Biochemist: The target is bacterial gluconokinase: MIVVLMGVTGSGKTTIGTLLAQRTGVVFADADDYHPAANKEKMAAGHPLNDDDRQPWLETLNGLLRGWSESGKGGVLACSALKASYRKTLGAGMPEGTVHFVLLDGSREMIAERLAARKHEYMNPKLLDSQFATLETPGEGEALRVVNDRAPDEVVAEVLAKIGKV

The starting nanobody is: QVQLQESGGGLVQAGGSLRLSCAASGSDGIFARMGWYRQAPGKQREFVAISVGPSTIYAGSVKGRFTISRDNAKNTVYLQMNSLEPEDTAVYYCNVYLSGKDYWGQGTQVTVSA

Predicted starting complex, target first:
């Protein structure tokens, strides 16, 4: 099982992704841990990444997903994957259906409320707006959509049912 | 343009150890993924191990016996192979991934005698 949990910041990718990985016996990975040093330095300096900055990072993540496929180990990757071109790069070189893209869906208001309740993160409201504006909603058949509006166990159960894992 | 040179193969008795090296040249960049595959006579090439960002992934048949590592300053990936078994006999290929493309070495023979 290879799953990419996608969505804007605060959509619940880490919480749902960790639980999903635990329930299915696969590893969990956070895409932000795979940025090259140059990207980390640019973000630490307060500068946004462009698509040229993202491409090597997306290729590293594609390499991870292909490794999970080739080893038979599987995994869950938490990655915003907001543009269709990012999702295409992530899935490259694997048969159709190998990677399950799952959008953790939610309204801007619900996600903003969730972020405001967090003590350990500063959230720029313009960042959330920018992510929603950037989100290219996946088409039918490109990704499964799951609203993260319930207890994590219930959300994970819906993800498993929709990808055909019970 | 990217060129890979494997070394460290040879003949070893069962239970022995070998260390493979693969030096990459023809690129100044850090490779997104470096890894090892192998092909036994009459079989298809199979996955052995990869290093990708902070992660390493192993085939189940080698987990606990083989260790992949890399030296980014030398653009070199290593495979430490311990507790070798006759079933590990194969040509071992280095693989690197850069800018959307896979590159392959010529291979190095590993032979494990009973």
């Amino acid at each position: 099982m290879i799953v990419v949990l996608m969505g804007v910041t605060g959509s619940g990718k880490t919480t749902i992704g960790t639980l999903l990985a635990q329930r299915t016996g696969v590893v969990f990975a956070d895409a932000d841990d795979y940025h090259p040093a140059a990207n980390k330095e640019k973000m630490a300096a307060g500068h946004p990444l462009n698509d040229d900055d993202r491409q090597p990072w997306l290729e590293t993540l594609n390499g991870l997903l292909r490794g999970w496929s080739e080893s038979g180990k599987g995994g869950v990757l938490a990655c915003s994957a907001l543009k269709a071109s990012y999702r295409k790069t992530l899935g490259a070189g694997m048969p159709e259906g190998t990677v399950h893209f799952v959008l953790l869906d939610g309204s801007r208001e619900m996600i903003a409320e969730r972020l405001a309740a967090r003590k350990h993160e500063y959230m720029n409201p313009k960042l959330l707006d920018s992510q929603f504006a950037t989100l290219e909603t996946p088409g039918e058949g490109e990704a499964l959509r799951v609203v993260n509006d319930r207890a994590p166990d219930e959300v994970v159960a819906e993800v498993l049912a929709k990808i055909g894992k019970v | 343009q990217v060129q890979l040179q494997e070394s460290g193969g040879g003949l070893v008795q069962a239970g022995g150890s070998l260390r493979l090296s693969c030096a990459a040249s023809g690129s100044d960049g850090i490779f997104a993924r470096m890894g090892w595959y192998r092909q036994a006579p009459g079989k298809q090439r199979e996955f052995v191990a990869i290093s990708v960002g902070p992660s390493t992934i192993y085939a189940g048949s080698v987990k606990g016996r083989f260790t992949i590592s890399r030296d980014n300053a030398k653009n070199t990936v290593y495979l430490q192979m311990n507790s070798l078994e006759p079933e590990d006999t194969a040509v071992y290929y280095c693989n690197v991934y850069l800018s959307g493309k896979d590159y392959w070495g010529q291979g190095t023979q590993v032979t494990v005698s009973a």

Structural biologist: All structures and outcomes here are a model's predictions, plausible but unconfirmed by experiment.

Biochemist: Numbering each chain sequentially, what does the binder substitution D102E do?

Structural biologist: Asp102 in CDR3 forms a salt bridge with target Arg66. Predicted binding is about the same, so the starting design remains the current lead. Glutamate keeps the charge and the bridge, which probably explains the tie.

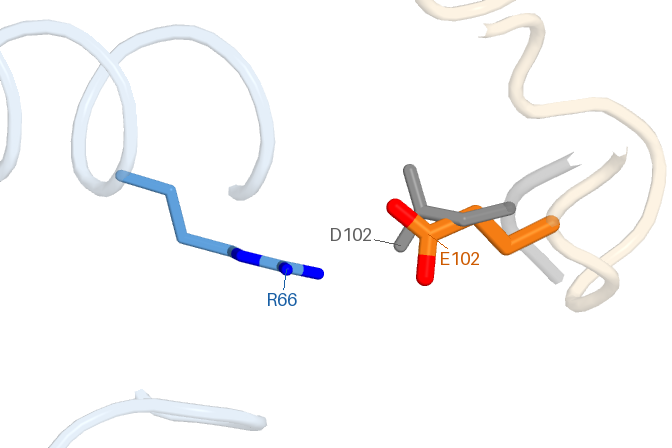
D102E beside target Arg66, with the old side chain gray, the new one orange and the target blue. These views use one predicted model apiece and draw its polar contacts as dashes; the description keeps to bonds found in a majority of the models.

Biochemist: What about Y97F together with D102E?

Structural biologist: Tyr97, also in CDR3, rests against target Glu59 and hydrogen-bonds to Asn62, while Asp102 pairs with Arg66. Predicted binding is stronger, making this candidate the current lead. Y97F is the likely cause, since D102E alone is neutral. Both new residues only graze Arg66, so the contacts don't explain the gain.

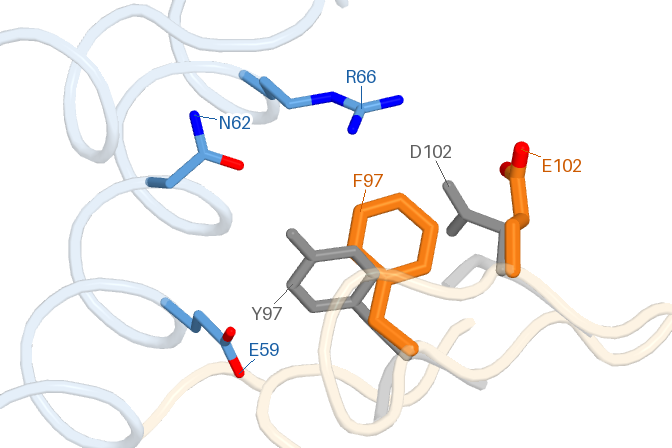
Y97F and D102E with target Glu59, Asn62 and Arg66.

Biochemist: How does V52A fare?

Structural biologist: Val52 in CDR2 sits against target Thr60, Gly63 and Leu64. The substitution is expected to hurt. Alanine hardly reaches them, and new contacts elsewhere apparently cannot replace valine's nonpolar packing.

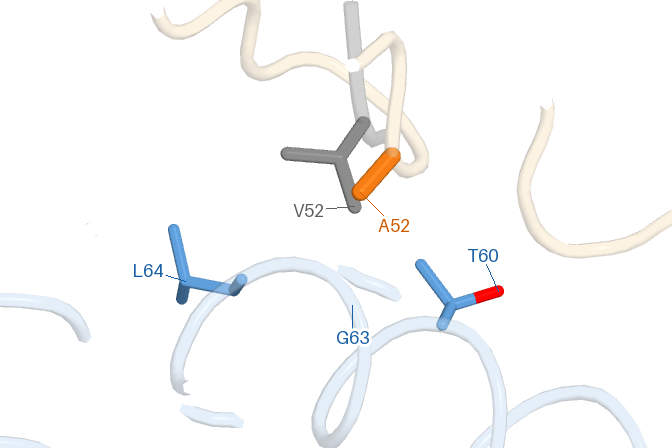
V52A with target Thr60, Gly63 and Leu64.

Biochemist: And G53A with E102R?

Structural biologist: Gly53 in CDR2 brushes target Tyr34 and Thr60, and Glu102 lightly touches Arg66. The predicted loss is large, with no reliable binding arrangement. Alanine may disturb the loop, or arginine may repel Arg66; this candidate cannot separate the two.

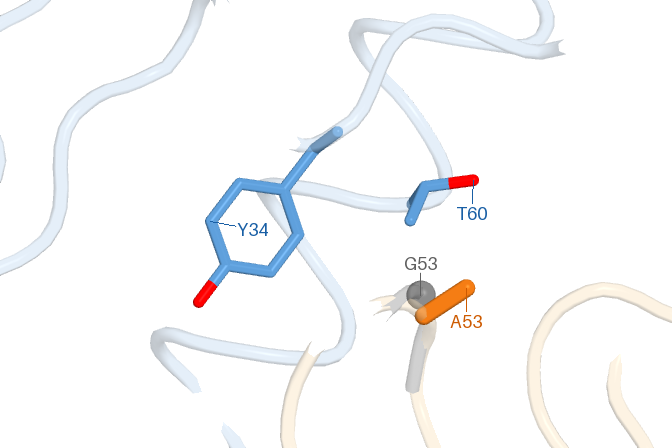
G53A laid onto the earlier design's pose, with target Tyr34 and Thr60.

Biochemist: What happens with S55N?

Structural biologist: Ser55 in CDR2 lies against target Tyr34 and hydrogen-bonds to it. Predicted binding is far weaker, and the binder's placement becomes uncertain. Asparagine can form hydrogen bonds too, but may be too long here.

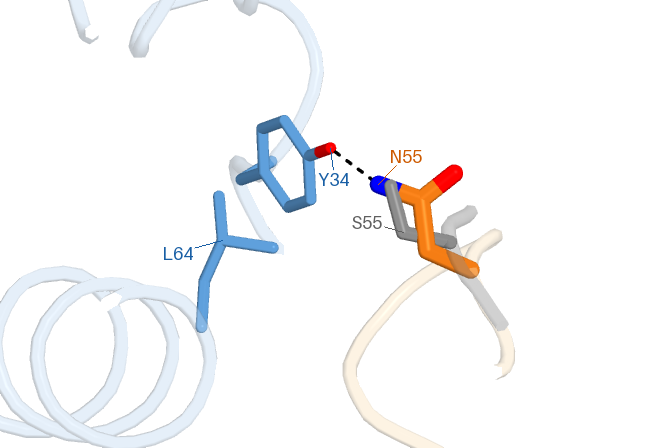
S55N with target Tyr34 and Leu64.

Biochemist: And S55A?

Structural biologist: This replaces the same partner of target Tyr34, and is predicted to diminish binding sharply. No dependable complex emerges. Together, the two substitutions suggest that both serine's hydroxyl and its small size matter.

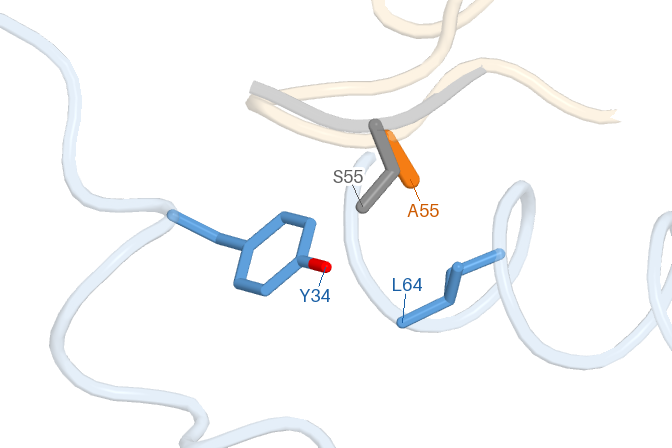
S55A overlaid on the earlier design's pose, with target Tyr34 and Leu64.

Biochemist: What does Y58F do?

Structural biologist: Tyr58 in CDR2 skims target Ser71 and Lys73. There is a predicted gain, and this becomes the current lead. Phenylalanine stays just as peripheral, but binder Phe97 now meets target Gly63, and binder Arg33 no longer sits near the like-charged target Arg66. The benefit may be indirect.

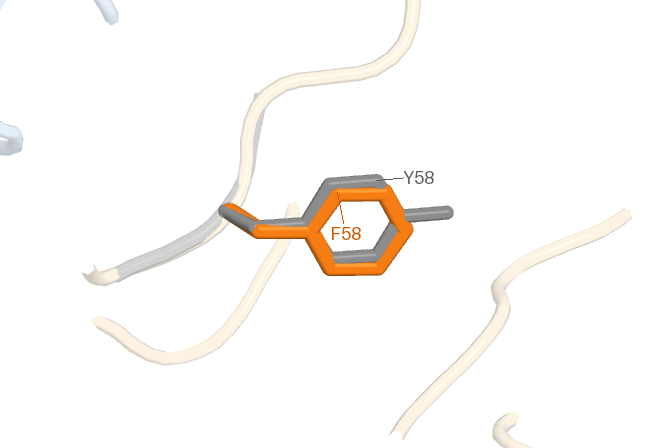
Y58F, with no target residue close enough to be drawn.

Biochemist: How about F97R?

Structural biologist: Phe97 now leans on target Gly63 and Arg66. Replacing it is expected to hurt badly. Binder Arg97 and Arg33 both end up near Arg66, and Arg33 loses its hydrogen bond to the Gly63 backbone. Crowded positive charge is the likely problem.

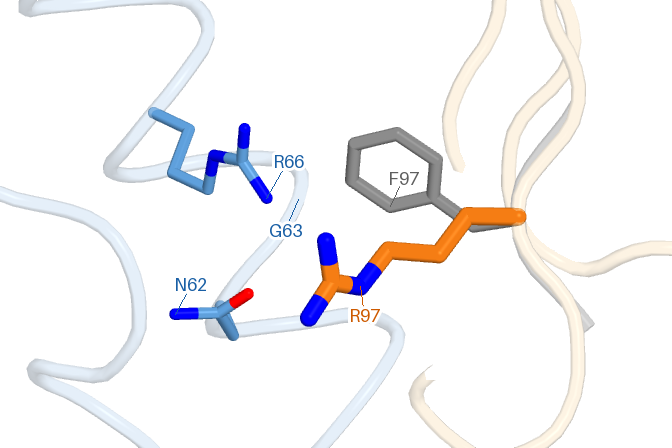
F97R with target Asn62, Gly63 and Arg66.

Biochemist: And I57V?

Structural biologist: Ile57 in CDR2 covers target Gly67 and Trp68. Predicted binding is weaker. Valine keeps Trp68 but loses Gly67, suggesting that isoleucine's extra carbon helps span the patch.

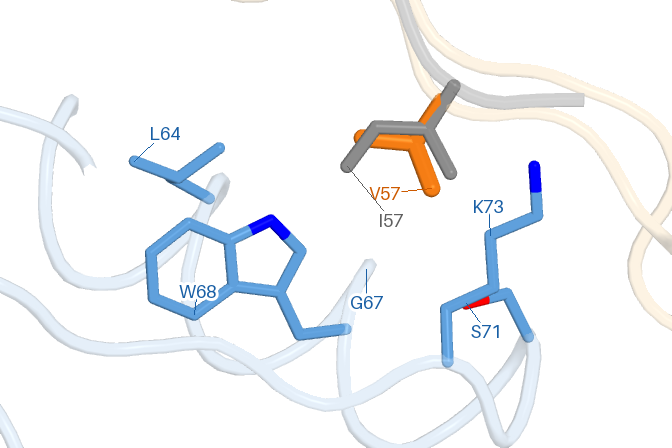
I57V with target Leu64, Gly67, Trp68, Ser71 and Lys73.

Biochemist: What comes of G53F?

Structural biologist: Gly53 has only glancing contact with target Tyr34 and Thr60. The substitution brings a large predicted loss. The binder cannot be placed reliably, perhaps because the loop needs glycine's compactness or backbone freedom.

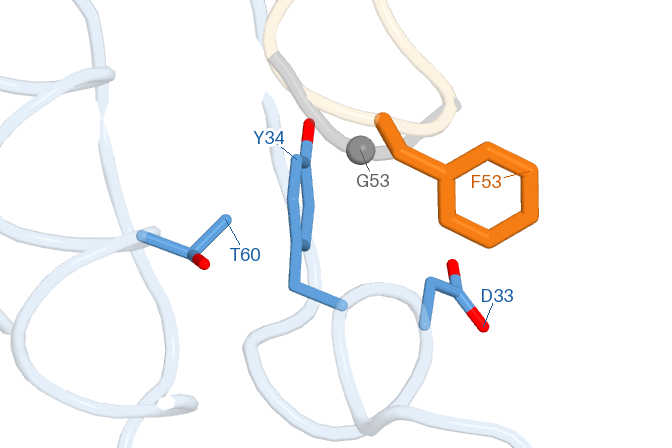
G53F laid onto the earlier design's pose, with target Asp33, Tyr34 and Thr60.

Biochemist: And G53H?

Structural biologist: Replacing that glycine beside target Tyr34 and Thr60 is again predicted to diminish binding, though less severely. Histidine grazes the same residues, and binder Val52 gains contact with Tyr34. The contacts don't explain the loss, but a backbone preference for glycine could.

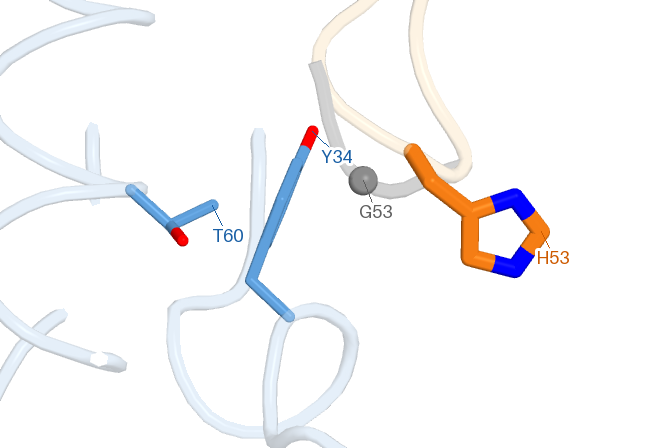
G53H with target Tyr34 and Thr60.

Biochemist: What about P54A?

Structural biologist: Pro54 in CDR2 nestles against target Asp33 and Tyr34. Predicted binding is much weaker. The complex is left poorly defined, possibly because proline's rigid ring holds the loop in shape.

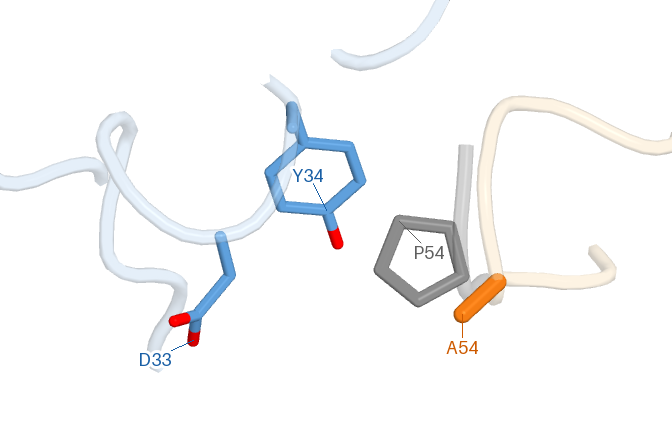
P54A with target Asp33 and Tyr34.

Biochemist: How does P54F compare?

Structural biologist: It swaps out the same proline against target Asp33 and Tyr34, and the predicted loss is also large. Phenylalanine still contacts both, which points to proline's geometry mattering more than contact alone.

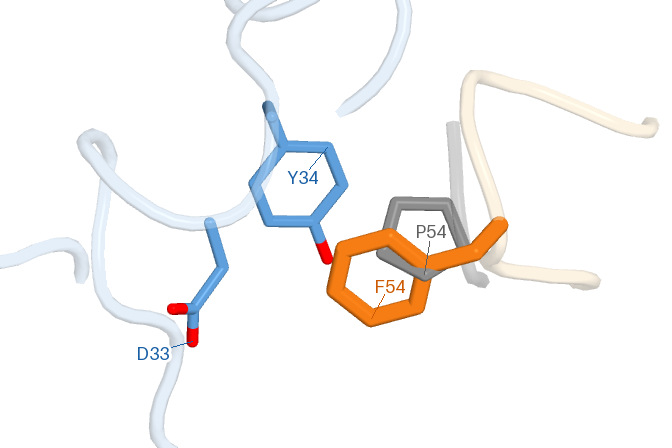
P54F with target Asp33 and Tyr34.

Biochemist: What does R33F do?

Structural biologist: Arg33 in CDR1 touches target Gly63, hydrogen-bonds to its backbone and forms a salt bridge with Glu70. The substitution is predicted to boost binding, and this candidate becomes the current lead. Phe33 gives up those polar bonds and lies against Gly63 and Arg66. Binder Ala32 gains a backbone hydrogen bond to target Thr60, binder Ile50 meets Gly63, and binder Phe97 moves from Gly63 and Arg66 to Glu59. An uncharged ring plausibly suits the helix surface exposed at a glycine, next to a positive side chain.

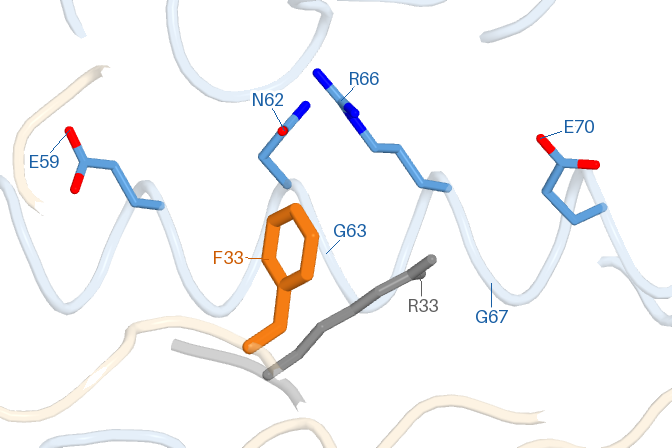
R33F with target Glu59, Asn62, Gly63, Arg66, Gly67 and Glu70.

Biochemist: And G53N with F58W?

Structural biologist: Gly53 skims target Tyr34 and Thr60, while Phe58 just reaches Ser71. The pair is expected to hurt greatly, and gives no trustworthy placement. Other Gly53 candidates make asparagine a suspect, but tryptophan's bulk may contribute.

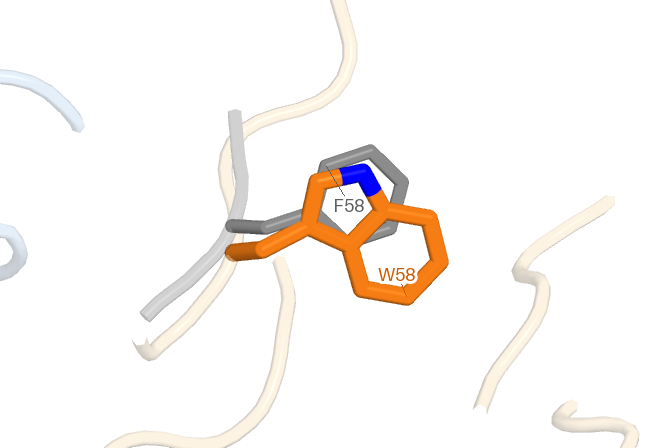
F58W, with no target residue near enough to be drawn.

Biochemist: What about A32G with I50P?

Structural biologist: Ala32 in CDR1 contacts target Glu59 and Thr60, its backbone hydrogen-bonding to the latter, and Ile50 in CDR2 touches Gly63. Predicted binding is far weaker, with no clear bound arrangement. Glycine removes a packing methyl group and proline may distort the strand, so either could be responsible.

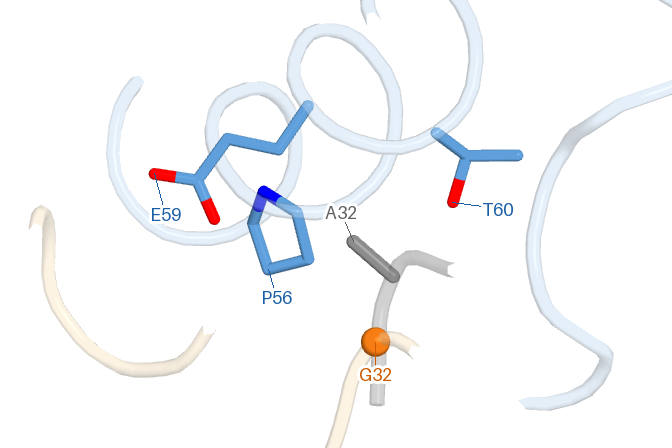
A32G overlaid on the earlier design's pose, with target Pro56, Glu59 and Thr60.

Biochemist: Which candidate is best overall?

Structural biologist: The one carrying R33F, Y58F, Y97F and D102E, with a confidently modelled interface and predicted binding far stronger than at the start: QVQLQESGGGLVQAGGSLRLSCAASGSDGIFAFMGWYRQAPGKQREFVAISVGPSTIFAGSVKGRFTISRDNAKNTVYLQMNSLEPEDTAVYYCNVFLSGKEYWGQGTQVTVSA

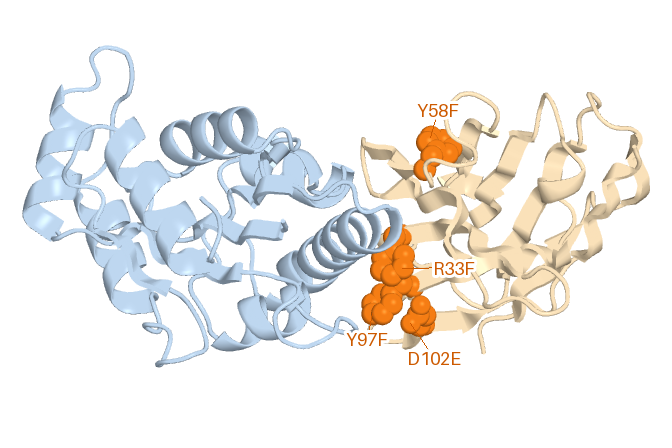
The final complex, with the target pale blue, the binder pale orange and side chains that differ from the start as orange spheres.

Biochemist: So what does this target want from a binder?

Structural biologist: The predictions favor nonpolar cover along the target helix from Glu59 to Ser71. That means phenylalanine at binder positions 33 and 97, with Val52 and Ile57 left at full length. Against target Tyr34, they favor an intact Gly53, Pro54 and Ser55 loop, probably for its shape and serine's hydrogen bond. At the periphery, they prefer phenylalanine to tyrosine at binder position 58.

Polar contacts complete the modelled interface: binder Ala32 with target Thr60, Tyr37 with Glu70, Gly100 with Glu59, and Glu102 with Arg66. The first three are not tested individually, and either acid seems to serve at 102. The predictions argue against positive charge near target Arg66, shorter nonpolar side chains at binder positions 52 and 57, and replacements at 53 to 55.